Researcher: How does a small protein hold a site that combines greasy side chains, scattered charges and strand edges that need hydrogen bonds? The target is a retron-type reverse transcriptase from Gammaproteobacteria, and the binder is a 63-residue minibinder.

Target sequence: MDDLLLLGNSSAQLSEYRTEIKRFLQEKLRLNLHPTKQIIQTSKQGADYLGYKVYPHYLHLRQRSIDKFFAWLRFFNACLGNPPPHRFWIPDAVEWLNVLQTQPVTPDYLLLQRMQALINSYLRLMKNTQHYRLRKKLYQKHFGLLKRYFLPSDADYSAIHIKKWCLQNWIAQQHEQ

Starting binder: EEVYFRKLKIPFPKGESEESIEKKMELIIELLKELVKEKGDDGLRVIYKIKDFIYIYFFKDKQ

Predicted structure:
Amino acid sequence: MDDLLLLGNSSAQLSEYRTEIKRFLQEKLRLNLHPTKQIIQTSKQGADYLGYKVYPHYLHLRQRSIDKFFAWLRFFNACLGNPPPHRFWIPDAVEWLNVLQTQPVTPDYLLLQRMQALINSYLRLMKNTQHYRLRKKLYQKHFGLLKRYFLPSDADYSAIHIKKWCLQNWIAQQHEQ
Amino acid sequence: EEVYFRKLKIPFPKGESEESIEKKMELIIELLKELVKEKGDDGLRVIYKIKDFIYIYFFKDKQ
């Protein structure tokens, strides 16, 4: 990853930030910025950047990123046995499929932590883009069987956490050895 | 109201770990927090991507 986008209301201030970032990278990290001289004045035009449509006053996720999050939710539900999603493949899901489909009833707690991390990474991106209604809809209507294991961490639906009984059961299982 | 953007290209070494890049980006964010506080700039937004994750920072915490 090598692109960083700064947005602001003053071209002069962005140039100052660039200068300070350049100095910091060179002095502290021994890295040099490539020359980037493009400054675009956009009042209400959107710009495509890293899966986002970037607007002056807010950020919208590109539909592809939203579709990918829905696909992950459907994939997790299929692996947990939630009709109606039909099982489908997404490019990075093979590792998850192999693990999730070999667990017949309750996913291992460490797998729940991995699912939490992936879901929270998408929710974090959506929190910063003013997608509250979509985050709420996703939890309320598209989590399905995931609600068995996860709860919202706050009223903004900006993160989820694993239910306490999942950890308690895992600890009890370790002690049965 | 006019909005400007500037793209910076940081050539992290090939093979550098996601964790290392994330930590370095956090240092840049801390630098910007100090500069923003000094200048009173509440319009700055910073966006970057590390592998599959996109990070967006607003330097004033508005909900």

Modeller: The binder pairs two strands with the target's N-terminal stretch and lays a helix against a target helix. All structures and effects here are predicted, and real binding may differ.

Researcher: Binder Leu8 sits in the first strand, among target Leu4, Leu6, Arg18, Ile21 and Leu33. Could p.Leu8Ser cost the binder some grip?

Modeller: Yes, the predicted grip loosens, and no reliable pose emerges. Small, polar serine probably cannot fill this hydrophobic pocket. The starting binder remains the parent sequence, on which swaps are made.

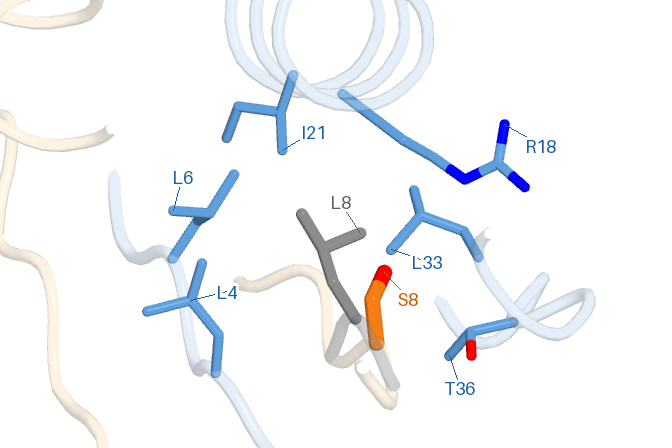
Binder p.Leu8Ser laid onto the earlier pose near target Leu4, Leu6, Ile21 and Leu33, with the old side chain gray, the new orange and target residues blue. These views use one predicted model apiece and draw its polar contacts as dashes; the discussion ignores those that don't recur across predictions.

Researcher: Binder Arg6, on that strand, hydrogen-bonds to target Ser15 and touches Arg18 and Ile39. After p.Arg6Leu, is binding more or less avid?

Modeller: More avid, the prediction suggests. Leucine keeps the backbone bond to target Leu6 and rests against Leu14 and Arg18. Removing a positive charge beside another likely outweighs losing the Ser15 bond. This becomes the parent sequence.

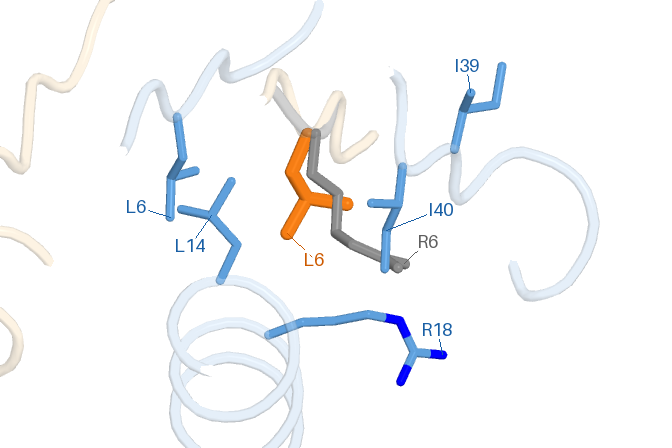
Binder p.Arg6Leu near target Leu14 and Arg18, with the old binder laid onto the new pose.

Researcher: Binder Lys7 only grazes target Asp3, Leu4, Leu5, Gln38 and Tyr49. Is p.Lys7Asn a gain or a loss?

Modeller: A predicted loss, so it is dropped. Asparagine makes similarly faint contacts, which leave the result unexplained.

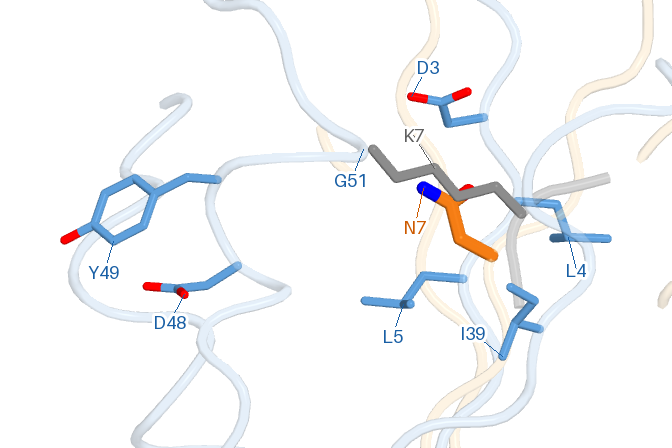
Binder p.Lys7Asn near target Asp3, Leu4, Leu5 and Tyr49.

Researcher: Binder Lys9 meets target His34 through both packing and a backbone bond. Would you expect p.Lys9Gly to help engagement?

Modeller: No, it is expected to hinder it. The backbone bond survives but the packing goes, and flexible glycine may also loosen the strand. Lys9 stays.

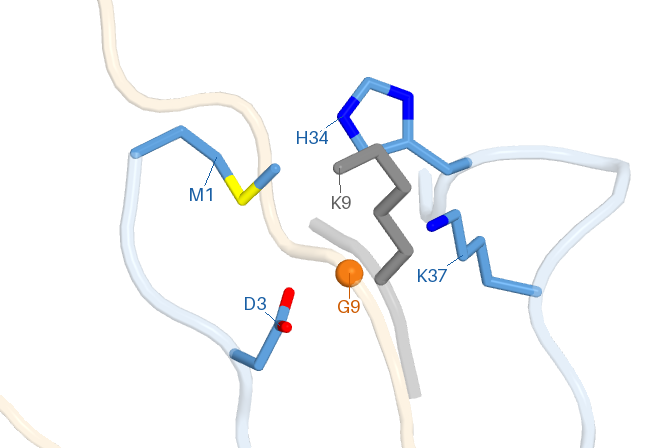
Binder p.Lys9Gly near target His34 and Lys37.

Researcher: In the third strand, binder Ile54 bonds to the backbone of target Phe88 and touches Ile90 and Pro91. Could p.Ile54Val weaken the hold?

Modeller: No, the modelled hold is about the same. Valine has no lasting target contact, suggesting that those contacts contribute little. The parent sequence is kept.

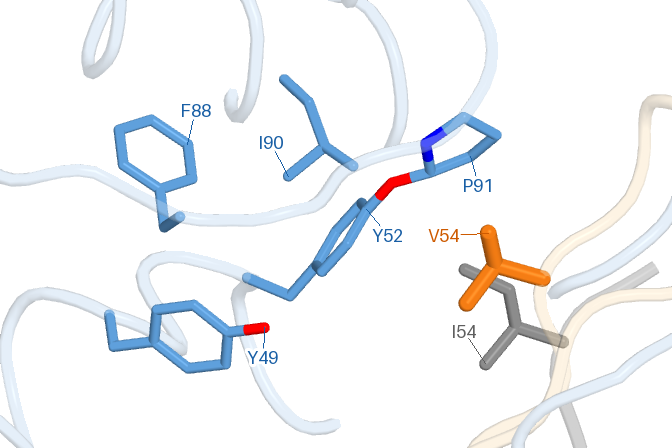
Binder p.Ile54Val near target Phe88, Ile90 and Pro91.

Researcher: Binder Phe5, in the first strand, contacts target Leu5, Leu7 and Gly46, while loop residue Asp52 has a backbone hydrogen bond to target Trp89. Does p.Phe5Asn+p.Asp52Glu bind more or less avidly?

Modeller: Less avidly, by prediction, and both are discarded. Asn5 hydrogen-bonds to target Gln41, Thr42 and Ser43, while Glu52 finds no regular partner. Polar bonds may not repay the lost ring, though either swap could be responsible.

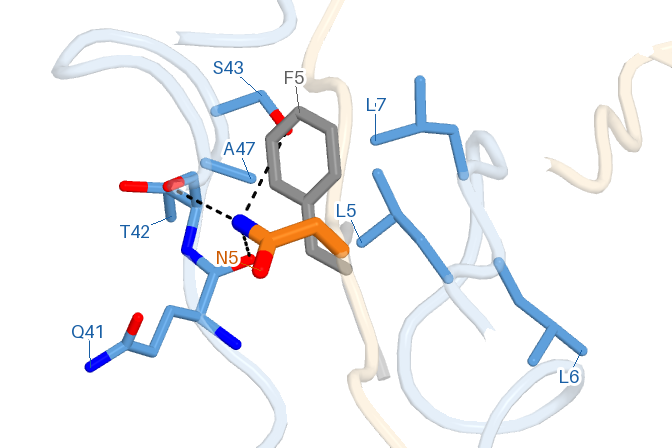
Binder p.Phe5Asn near target Leu5, Leu7, Gln41, Thr42 and Ser43.

Researcher: Binder Leu6 lies against target Leu14 and Arg18, and loop residue Gly43 brushes target Leu7, Gly8 and Asn9. Is p.Leu6Arg+p.Gly43Ser a gain or a loss?

Modeller: A computed loss, so neither is kept. Ser43 bonds to the backbone of target Asn9, and Arg6 to target Ser15 and Gln38. But the like charges meet again at target Arg18, a plausible cause given the earlier swap here.

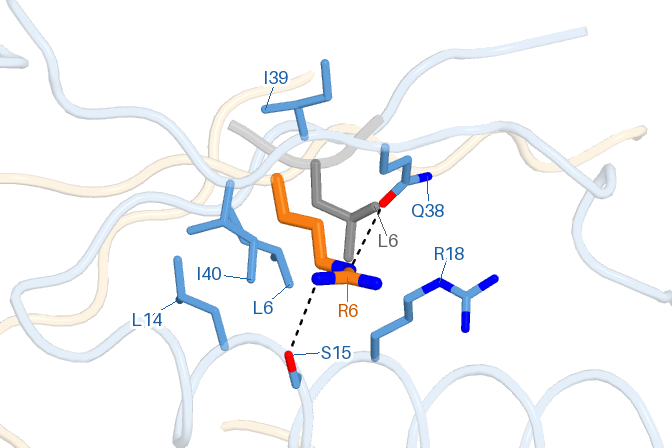
Binder p.Leu6Arg near target Ser15, Arg18 and Gln38.

Researcher: Binder Phe12, in the loop after the first strand, covers target Met1 and Leu31. Should p.Phe12Thr help engagement?

Modeller: No, predicted engagement suffers, and the pose shifts. Threonine hydrogen-bonds to target Asp2 and the Met1 backbone, but probably cannot replace the ring's hydrophobic cover. Phe12 stays.

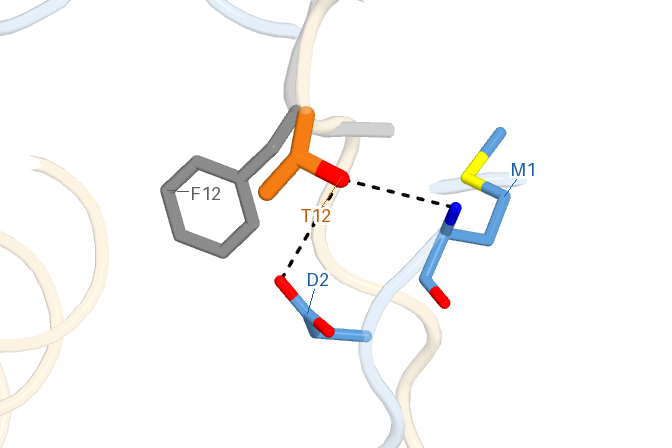
Binder p.Phe12Thr near target Met1 and Asp2, with the old binder laid onto the new pose.

Researcher: Binder Leu6 still touches target Leu14 and Arg18, and loop residue Pro11 touches target Asn32. Could p.Leu6Ala+p.Pro11Leu cost some grip?

Modeller: No, the predicted grip tightens, giving a new parent sequence. Ala6 keeps its backbone bond and the target Leu14 contact. Leu11 gains a backbone bond to target Asn32 and packs along Asn32, Leu33 and His34. Unlike proline, leucine has a backbone NH, which may extend the pairing, but the credit cannot be divided.

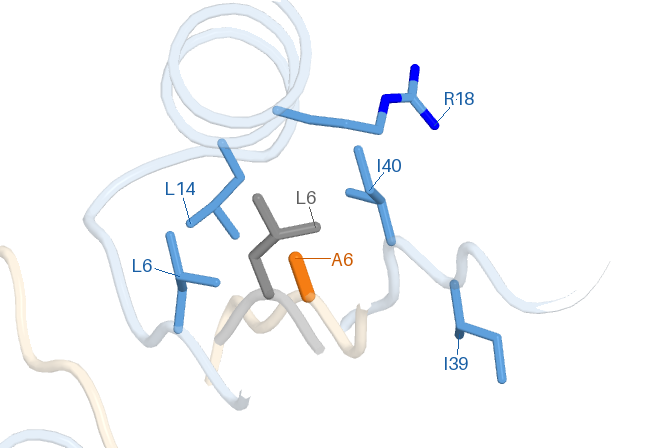
Binder p.Leu6Ala near target Leu6, Leu14 and Arg18.

Researcher: Binder Lys7 now touches target Leu5 and bonds to the backbones of Ile39 and Asp48. Binder Lys9 pairs with target His34 and Lys37. Is binding more or less avid after p.Lys7Pro+p.Lys9Pro?

Modeller: Less avid in the model, so both lysines stay. Pro7 loses both bonds, and Pro9 keeps target His34 but loses Lys37. Proline's missing NH and constrained backbone probably suit this paired strand poorly.

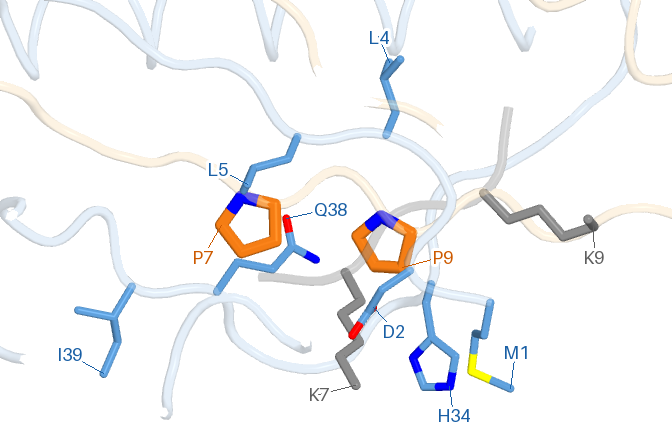
Binder p.Lys7Pro+p.Lys9Pro near target Leu5, His34 and Ile39.

Researcher: In the second strand, binder Arg45 pairs with target Leu7 and bonds to the Pro56 backbone. Binder Lys49 pairs with target Asp2 and touches Leu50. Is p.Arg45Ser+p.Lys49Arg a gain or a loss?

Modeller: A predicted gain, and both join the parent sequence. Ser45 keeps target Leu7 but gives up Pro56. Arg49 retains its contacts and adds packing and a salt bridge with target Asp2. That charge pair may be the reason, although neither swap is tested alone.

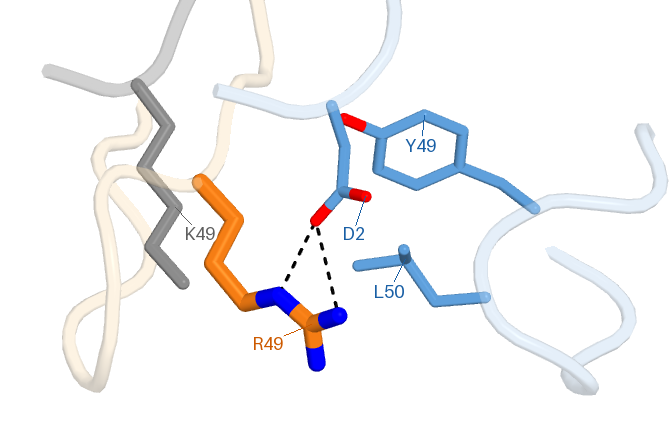
Binder p.Lys49Arg near target Asp2, Tyr49 and Leu50.

Researcher: Binder Val36, in the helix, and Leu44, in the second strand, both touch target Tyr17, with Leu44 also reaching target Leu6. Would you expect p.Val36Ile+p.Leu44Phe to help?

Modeller: No, it is expected to hinder binding, and is dropped. Both keep their partners and Phe44 adds target Leu7 and Gly8, but binder Leu8 loses target Leu6 and binder Lys39 loses target Tyr17. The extra bulk may crowd the site.

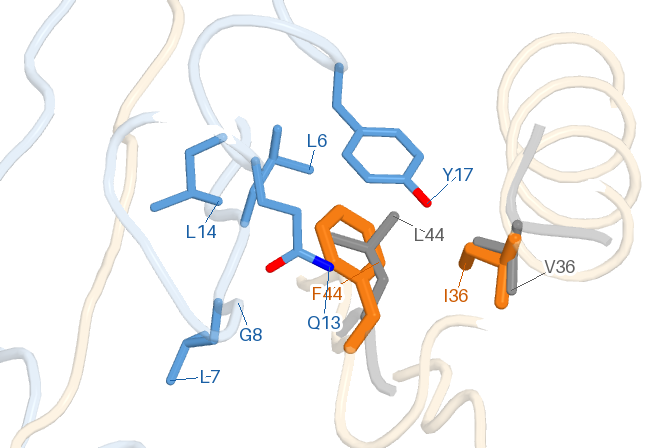
Binder p.Val36Ile+p.Leu44Phe near target Leu6, Leu7, Gly8 and Tyr17.

Researcher: Binder Ile47, in the second strand, contacts target Leu5, Tyr49 and Leu59. Binder Phe53, in the third, has no consistent partner. Could p.Ile47Glu+p.Phe53His loosen the grip?

Modeller: Yes, the computed grip slackens and the pose moves, so neither is kept. Glu47 retains only the backbone bond to target Leu5, and His53 also lacks a partner. A charge probably suits this greasy patch badly, though His53 could affect the binder's fold.

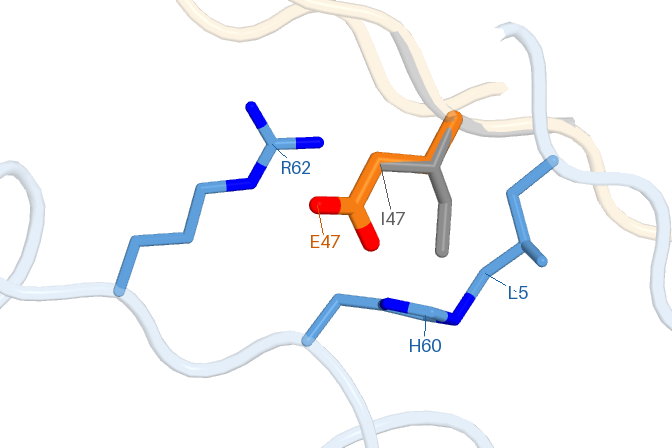
Binder p.Ile47Glu near target Leu5, His60 and Arg62, with the old binder laid onto the new pose.

Researcher: Binder Leu35, in the helix, leans on target Tyr17 and Glu20. Does p.Leu35Ala make binding more or less avid?

Modeller: Far less avid, by prediction. Alanine keeps no stable contact, and the pose shifts. Leucine's reach probably helps seat one helix against the other, so it stays.

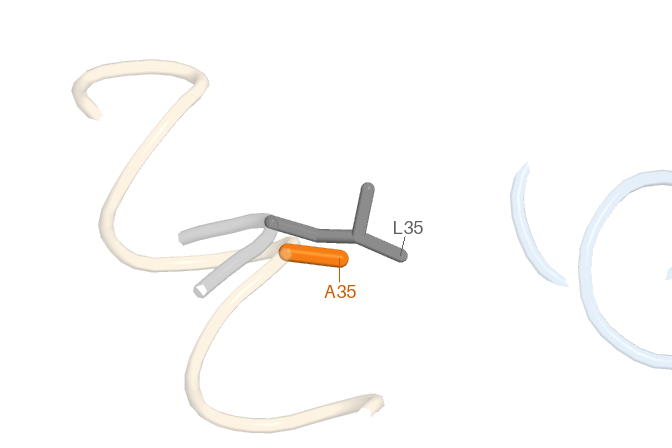
Binder p.Leu35Ala, with the old binder laid onto the new pose and no target residue near enough to draw.

Researcher: Binder Phe5 now contacts target Leu5, Gln41, Thr42 and Ala47, while Ile10, ending that strand, touches target Leu25. Is p.Phe5Ile+p.Ile10Pro a gain or a loss?

Modeller: A large predicted loss, and both are discarded. Ile5 trades target Thr42 for Leu7, and Pro10 trades target Leu25 for Met1, Leu4 and Leu33. Losing the ring, distorting the strand, or both could be responsible.

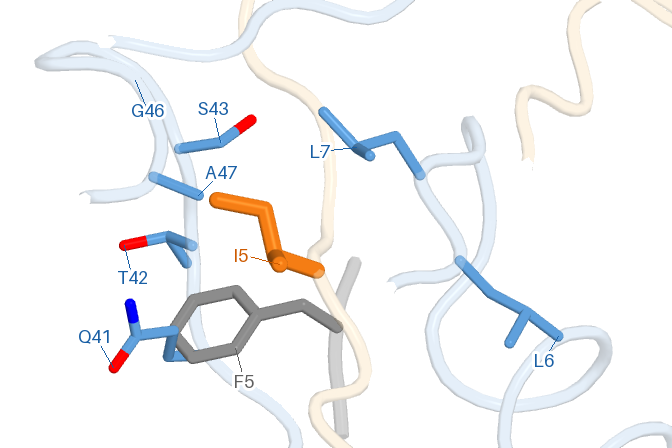
Binder p.Phe5Ile near target Leu7, Gln41, Thr42 and Ala47.

Researcher: Early in the first strand, binder Val3 bonds to target Thr42 and Ser43 and nestles against Gly46, Tyr55 and Pro56. Binder Arg49 has its salt bridge to target Asp2. Should p.Val3Leu+p.Arg49His help engagement?

Modeller: No, modelled engagement weakens, so the parent sequence stands. Leu3 keeps the target Ser43 bond but now packs only against Leu7. His49 still touches target Asp2, without the salt bridge or backbone bond. Either loss could matter.

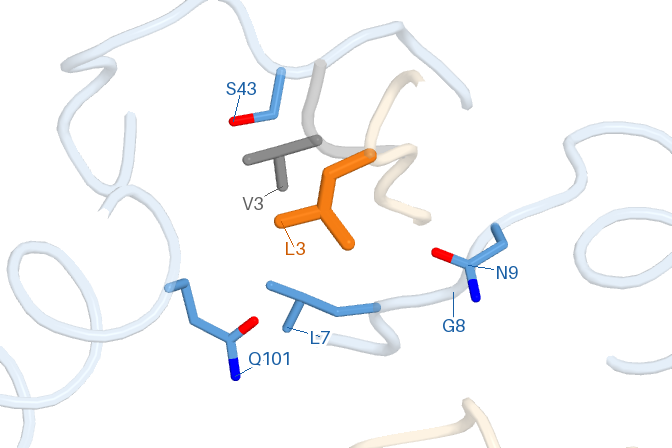
Binder p.Val3Leu near target Leu7 and Ser43, with the old binder laid onto the new pose.

Researcher: Could p.Phe5Leu alone cost some grip, where the binder's ring meets target Leu5, Gln41, Thr42 and Ala47?

Modeller: Yes, the predicted grip loosens greatly, and the swap is dropped. Leucine keeps target Leu5 and Gln41 but loses Thr42 and Ala47. Together with the asparagine and isoleucine variants, this suggests that the broad, flat ring matters beyond being hydrophobic.

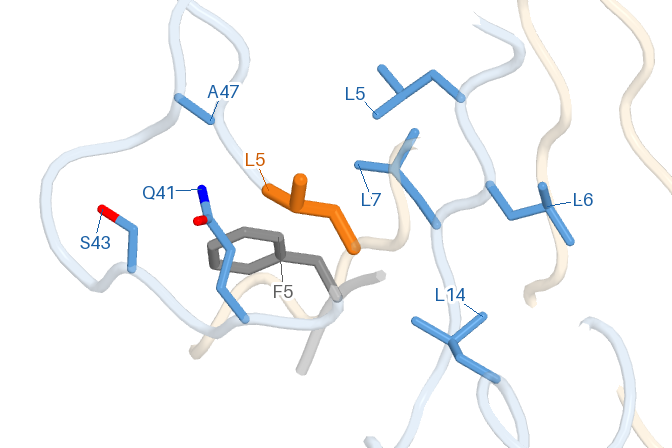
Binder p.Phe5Leu near target Leu5, Gln41 and Ala47.

Researcher: Which design comes out best, and what does this target want?

Modeller: Relative to the start, the best carries p.Arg6Ala+p.Pro11Leu+p.Arg45Ser+p.Lys49Arg. It is predicted to bind far better, with a confidently modelled interface.

Final binder: EEVYFAKLKILFPKGESEESIEKKMELIIELLKELVKEKGDDGLSVIYRIKDFIYIYFFKDKQ

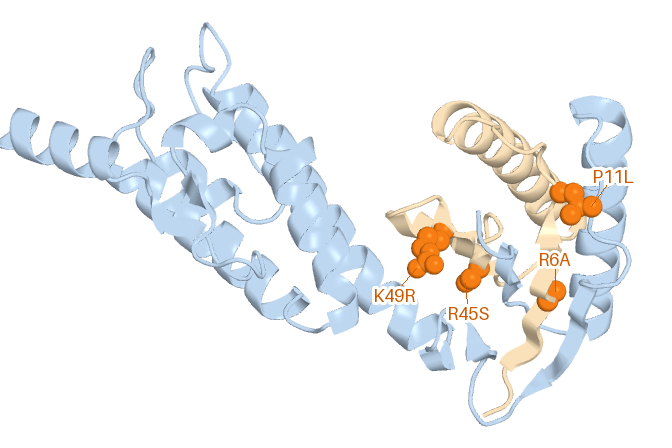
The whole final complex, with the target pale blue, the binder pale orange and side chains that differ from the start as orange spheres.

Modeller: The predictions favor paired strands supported by well-fitted hydrophobic side chains. Single swaps argue for binder Phe5 against target Leu5, Thr42 and Ala47, binder Leu8 in the pocket by target Leu6 and Leu33, binder Phe12 over target Met1 and Leu31, and binder Leu35 on target Tyr17. They also favor keeping binder Lys7 and Lys9, and an uncharged residue at binder position 6, near target Arg18.

Paired swaps more tentatively support binder Val3, Leu11, hydrophobic Ile47, and Arg49 facing target Asp2. The predictions discourage shrinking the hydrophobic anchors or making them polar, putting glycine or proline within the first strand, and adding bulk around target Tyr17.